The target was a bacterial L-lysine cyclodeaminase.

Target sequence: MQTKVLCQRDIKRILSVVGRDVMMDRLISEVHAGFARLGRGETDEPPPRTGFARGGDVPGVIEFMPHRASGIGVTMKTVSYSPQNFERFNLPTIVGTVSRLDDDSGSMVALADAATITAMRTGAVAAVATRLLARPGSTTLALIGAGAQAVTQAHALSRVLPLERILISDIKAEHAESFAGRVAFLELPVEVTDAATAMATADVLCTVTSVPVGGGPVVPAEPRQAHLHVNGIGADEQGKTELPKALLDDAFICVDHPGQARAEGEFQQLPDRELGPSLADLCAAPEIAAPHPERLSVFDSTGSAFADHIALDVLLGFADELGLGHKMSIESTPEDVLDPYSL

Starting minibinder sequence: GILERITLKADDADELRELLEEVKKKHPDIDEDDIDDMPNYVRNFGQPPGERFESGNAVKSEDGKTVTTYTFVLTRENGKLVLNITISEKPL

Predicted structure:
Amino acid sequence: MQTKVLCQRDIKRILSVVGRDVMMDRLISEVHAGFARLGRGETDEPPPRTGFARGGDVPGVIEFMPHRASGIGVTMKTVSYSPQNFERFNLPTIVGTVSRLDDDSGSMVALADAATITAMRTGAVAAVATRLLARPGSTTLALIGAGAQAVTQAHALSRVLPLERILISDIKAEHAESFAGRVAFLELPVEVTDAATAMATADVLCTVTSVPVGGGPVVPAEPRQAHLHVNGIGADEQGKTELPKALLDDAFICVDHPGQARAEGEFQQLPDRELGPSLADLCAAPEIAAPHPERLSVFDSTGSAFADHIALDVLLGFADELGLGHKMSIESTPEDVLDPYSL
Amino acid sequence: GILERITLKADDADELRELLEEVKKKHPDIDEDDIDDMPNYVRNFGQPPGERFESGNAVKSEDGKTVTTYTFVLTRENGKLVLNITISEKPL
């Protein structure tokens, strides 16, 4: 029994051959189709993730994000959010792996780098939500936070909206200033602004910050466009939120993961409010979104292992088609299955 | 379709590397990682009889219309390292 391993080199080779636009378009398409199946009850519900919050000198989380697709496999993303990684170790803030276990035998059939696909699938999920909720002719995108996730948010949204410009804001000026270079491939003008100007101007706004627990909000509630659509991406652990409560009180809110939203999303701020439709519900029945394109909407994203399952399928599909990856025997196959020492 | 199949036989990782360097001269799209993977695997993990290690590369044509794939399959047969390389081309 062999495991297919996709490392950084394999991800780079896939992107080199098929291109980032093709990869992102495929992710958006498969996320949309997959969430529609979930909303119709045609696939398994993802359980809430679990993990370990770290405090003191090493803040952040290490998380375990499982999804079972009955008769196909179990996908497990093991991922960390470690905001000091660049300073201390010259590593990305988000590092991790994603694996696939065969649903019949339980054997590990794939192990892959999760860093790139986490960023891309997070953008793709937001793009699906934005396509369903934002005013169709939206041209101005604002990003609050200019880190790695901002790049793939801008990329994914450029695939589903007729964007004409990007506004970028970050409390670290050097990150905001370097952003235009990192998204130069989009061929869109990029303007550095403050958060209040971004909020007032945008048709679509994404919050993708590393704000600490208790450190929000990162934007004011007003002034803003009446039709504003907001993707709240950075709220992903207990106590961490990015959006002002007053904004949420006025908004149509869609969540990516109903089982996580009250504990880890912007919905932590709304204990008495019923959850509205999920992204899966909107994908399955897009008419639910139709009365809202001229009203304030918020996509409250905590991160769904179902999206990781879809992203791994996309990655494995390209790797298989291109003959990429390493296949090796990791798990023991004893000569006598009743003797664990018969290796 | 398949453009070429190459079989290399070697006694150890050093000889395998030398043979791969000769293949690279004929197939310059094979890069340093492709040259390194199989000898490094042998040095780090060995290659017991009955076991298999695979890797691959894919390179887009200059006009963007085709892709060339390189599949590397390492086994040990009759005491020798055996590396099978399959080079294929298909539409992108």

All structures and all gains or losses in binding were computed predictions, and none was checked by experiment.

Step 1 made the binder changes D33->E, K60->E and K90->R, and predicted binding was far weaker. In the starting design, D33 in helix 2 lay against target R9, K60 in strand 2 rested on target V17, and K90 in strand 4 hydrogen-bonded to the backbone of target E321. The variant could not be placed reliably on the target. The charge reversal at position 60 was the most drastic chemically, but its effect was not isolated. The starting design remained the baseline.

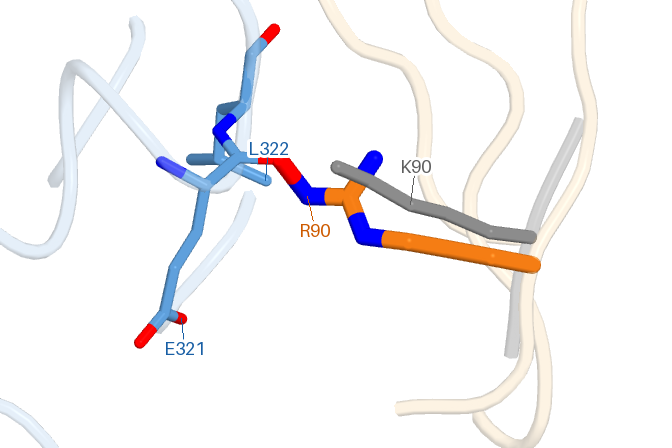
Binder K90->R near target E321 and L322, with the old side chain in gray, the new one in orange and target residues in blue. Only one of the repeated predictions is pictured each time, with dashes for its possible hydrogen bonds; the text counts only contacts that most of the models share.

Step 2, T69->M in strand 3, was predicted to be beneficial. Both side chains packed against target L322, while binder A58 lost its own contact with that leucine. Methionine is longer, more flexible and less polar than threonine, so it may have covered the leucine better. M69 entered the baseline.

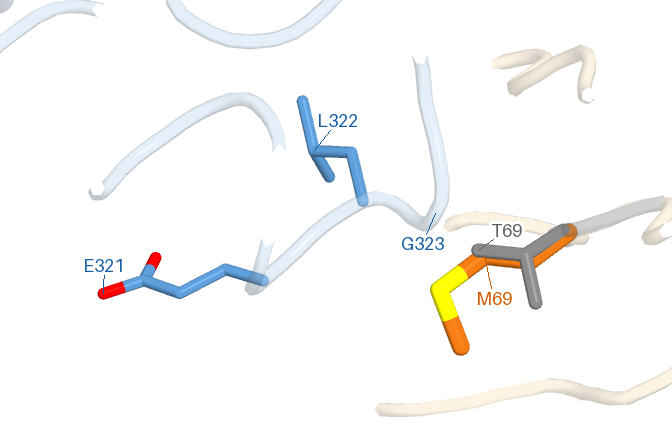
Binder T69->M beside target E321, L322 and G323.

Step 3 combined D33->Q, E54->S and A58->F, and scored far below the baseline. Binder D33 had touched target R9. In strand 2, E54 had lain against target K327 with a hydrogen bond between their backbones, and A58 had contacted target L324. No dependable bound arrangement emerged afterward. Phenylalanine may have been too bulky for the alanine's site, although removing two negative charges could also have mattered. The changes were dropped.

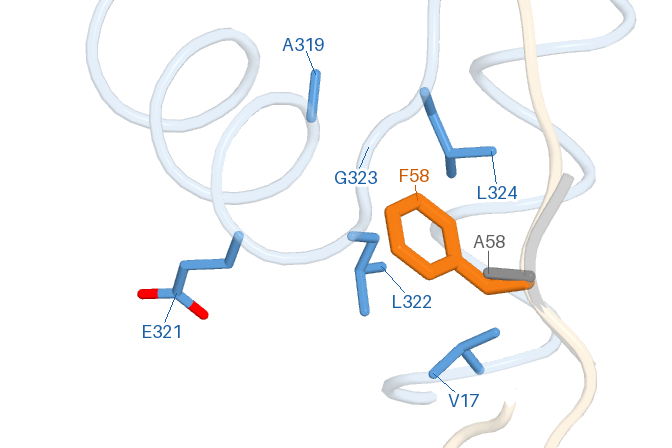
Binder A58->F, laid onto the earlier design's pose, near target V17, L322 and L324.

With E54->N, K60->P and M69->L in step 4, predicted binding was greatly reduced. The new residues kept the contacts with target K327, V17 and L322, respectively. Elsewhere, binder V67 lost target L322, and binder D33 gained a salt bridge to target R9. These modest shifts did not explain so large a drop. Proline lacks a backbone NH and may have strained strand 2, but the other changes could not be ruled out. The baseline stood.

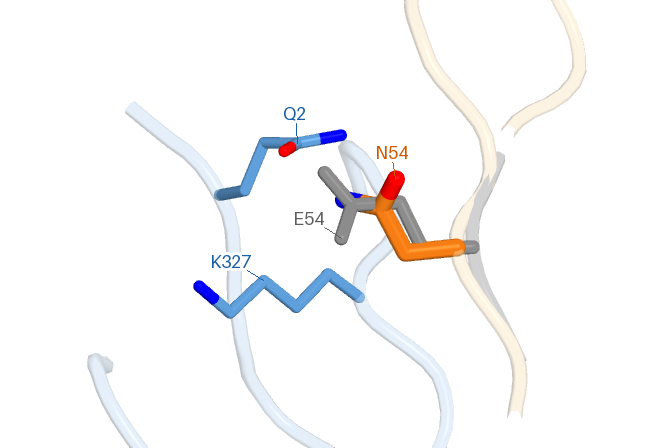
Binder E54->N with target Q2 and K327.

Step 5 introduced V67->W alone, and the design was predicted to bind far more weakly. This strand 3 valine had nestled against target V17 and L322, whereas the tryptophan variant had no trustworthy placement. The large indole ring probably did not fit a site suited to a compact hydrophobic group. V67 was retained.

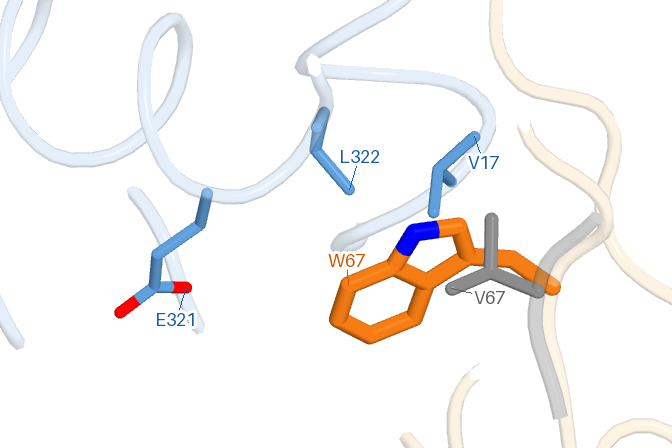
Binder V67->W near target V17, E321 and L322.

In step 6, D34->E, F53->W and E54->L were together predicted to be strongly deleterious. Binder D34 in helix 2 had formed a salt bridge with target R13, F53 in strand 2 had covered target H326 and M328, and E54 had paired with target K327. The new complex was too uncertain for its contacts to be read. A longer acid, a larger ring or the loss of a polar neighbor for the target lysine could each have contributed. None was kept.

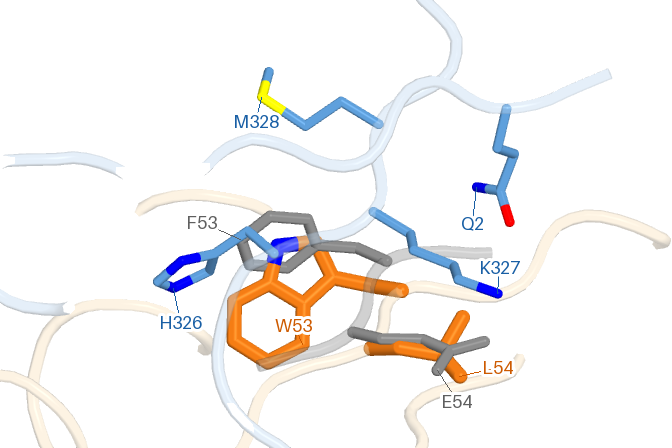
Binder F53->W and E54->L with target Q2, H326, K327 and M328.

Step 7, S55->Q in strand 2, scored below the baseline. Serine had rested against target H326, and glutamine kept that contact while adding a hydrogen bond to it. Binder D33 also gained a salt bridge to target R9, and binder G56 a backbone hydrogen bond with target G325. The contacts thus did not account for the result, though ordering and desolvating a longer polar side chain may have cost more than the new bonds returned. S55 stayed.

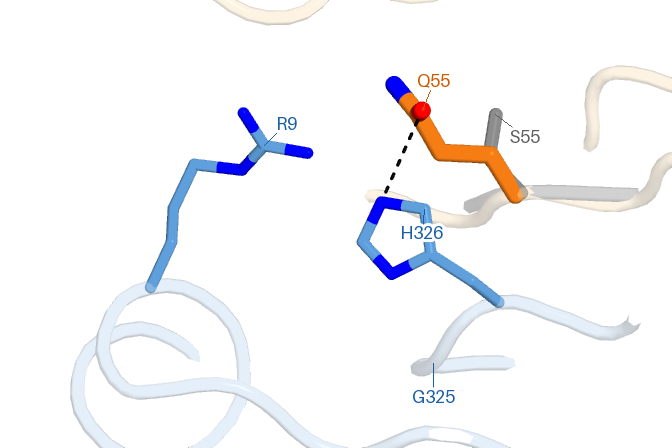
Binder S55->Q near target R9, G325 and H326.

Step 8 brought F53->G, K60->R and Y70->A, and predicted binding was much weaker. Binder F53 had contacted target H326 and M328, K60 had touched target V17, and Y70 in strand 3 had no consistent target partner. No reliable binding mode was found for the variant. Glycine removed an interface ring, and losing both aromatic residues may also have loosened the binder's sheet. The set was discarded.

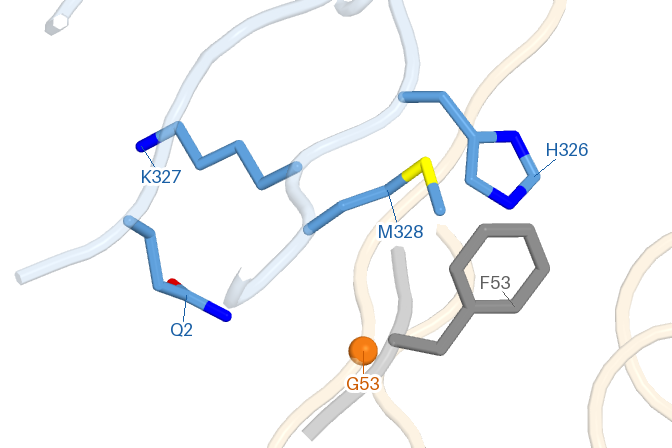
Binder F53->G beside target Q2, H326, K327 and M328.

After E51->D, E54->Q and L92->M in step 9, predicted binding was improved. Binder loop position 51, previously without a regular partner, now grazed target S329. Q54 preserved the backbone pairing and packing with target K327, and M92, at the binder's C terminus, lay on target V17 as leucine had. With contacts so similar, the gain could not be assigned to any one change. All three joined the baseline.

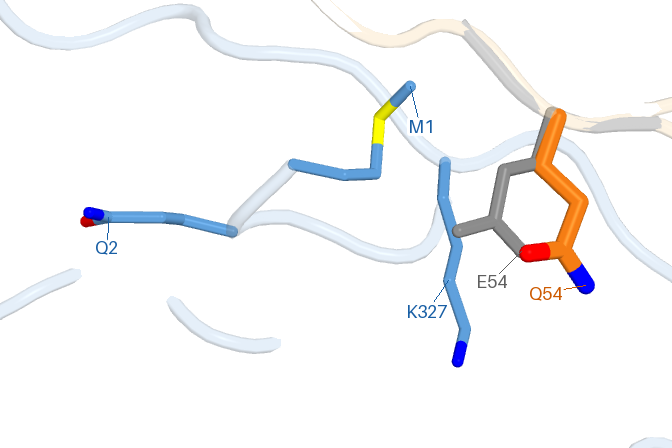
Binder E54->Q with target M1, Q2 and K327.

Step 10 tested A58->N, which scored far below the new baseline. The alanine methyl group had sat against target L324, and with asparagine the binder could not be positioned with any certainty. A larger, polar group probably fitted poorly beside that leucine. A size limit here would also be consistent with the phenylalanine variant in step 3. A58 was kept.

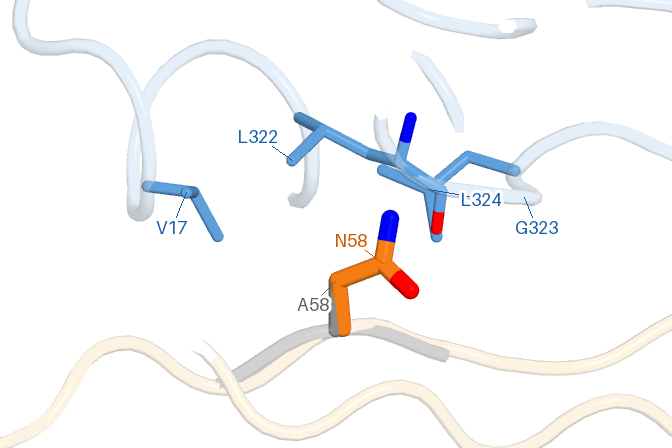
Binder A58->N, laid onto the earlier design's pose, near target V17, L322, G323 and L324.

Step 11 joined D33->N, R52->E and G56->Y, giving a design predicted to bind much more weakly. Binder D33 had leaned on target R9. In strand 2, R52 had only brushed target K327 and M328, while the G56 backbone had hydrogen-bonded to target R13. The variant yielded no credible complex. Tyrosine in place of glycine may have pushed the strand off the target, though the charge changes were also possible causes. The baseline was unaltered.

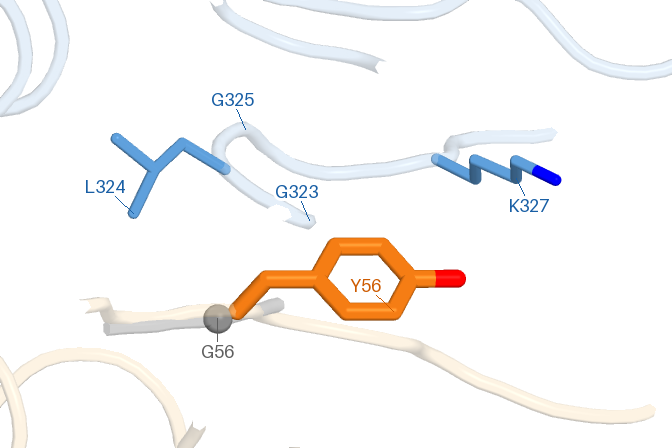
Binder G56->Y near target G323, L324, G325 and K327.

In step 12, Y41->F, D51->L and K60->L left predicted binding essentially unchanged. Binder F41 in helix 2 made a glancing contact with target M328, where tyrosine had made no lasting one, and L51 lost the faint contact with target S329. Position 60 exchanged a hydrogen bond to the backbone of target V17 for light contact with target S16 and V17. Binder D33 gained a salt bridge to target R9. Small gains and losses may have canceled, and the changes were not carried forward.

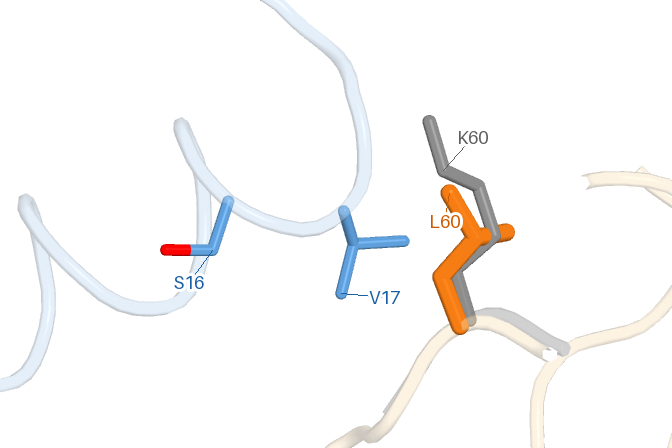
Binder K60->L beside target S16 and V17.

Step 13 applied D34->P, Y41->D and M92->W, and predicted binding was sharply reduced. Binder W92 reached beyond target V17 to target V18, E321 and L322, and A58 regained target L322. D41, like the tyrosine, had no stable target contact. P34 lost the salt bridge to target R13, although binder E32 formed one instead. Proline may have disrupted helix 2 enough to outweigh the added contacts, but it was not tested alone. The baseline was retained.

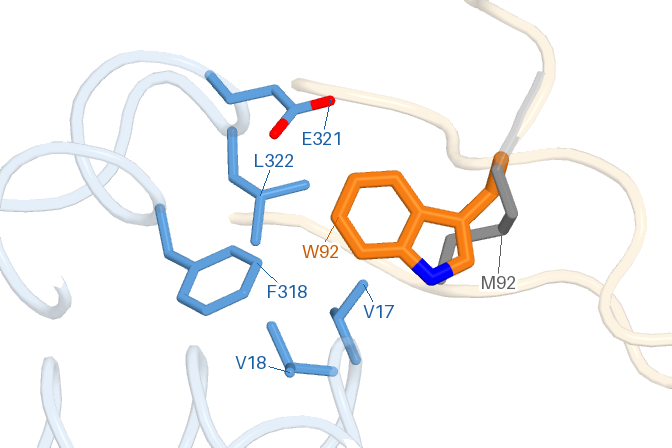
Binder M92->W among target V17, V18, F318, E321 and L322.

Step 14 made the change E21->R in helix 1, and the design was predicted to bind more tightly. Neither residue had a persistent contact with the target, so the interface offered no direct explanation. The charge reversal may have acted through the binder's fold or through longer-range electrostatics. R21 was adopted.

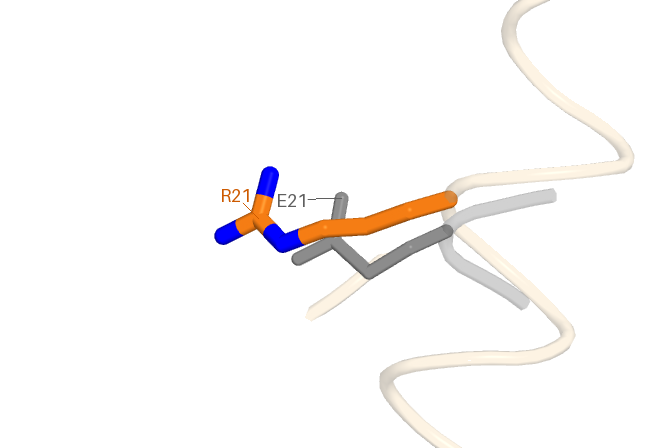
Binder E21->R, with no target residue close enough to be drawn.

The best design overall carried E21->R, E51->D, E54->Q, T69->M and L92->M. Its predicted binding was far stronger than that of the start, and its interface was modeled with confidence.

Final sequence: GILERITLKADDADELRELLREVKKKHPDIDEDDIDDMPNYVRNFGQPPGDRFQSGNAVKSEDGKTVTMYTFVLTRENGKLVLNITISEKPM

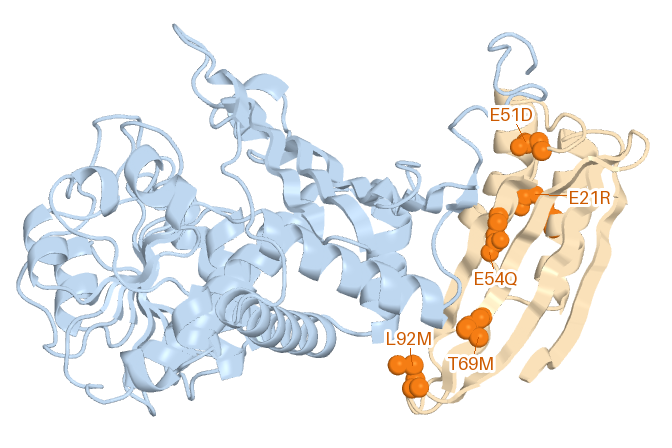
The final complex, with the target in pale blue, the binder in pale orange and the side chains that differ from the start as orange spheres.

Against this target, the predictions favored a binder with acidic side chains facing the target's helical arginines: binder D31 and D34 at target R13, and binder D33 and D37 at target R9. They also favored a closely fitting strand 2, with F53 over target H326 and M328, Q54 pairing through its backbone with target K327, and G56 and N57 hydrogen-bonding to target R13. Small residues were preferred at binder positions 55 and 58, and possibly 56. The hydrophobic patch at target V17 and L322 suited a compact valine at binder position 67 and a flexible methionine at 69, with M92 alongside and K60 and K90 bonding to the nearby target backbone.

The clearest things to avoid were a bulky ring at binder position 67 and larger polar side chains at 55 and 58. Proline at 34 or 60 and replacement of F53 also looked unfavorable, though only in combination with other changes. Extra contacts did not by themselves mean stronger predicted binding.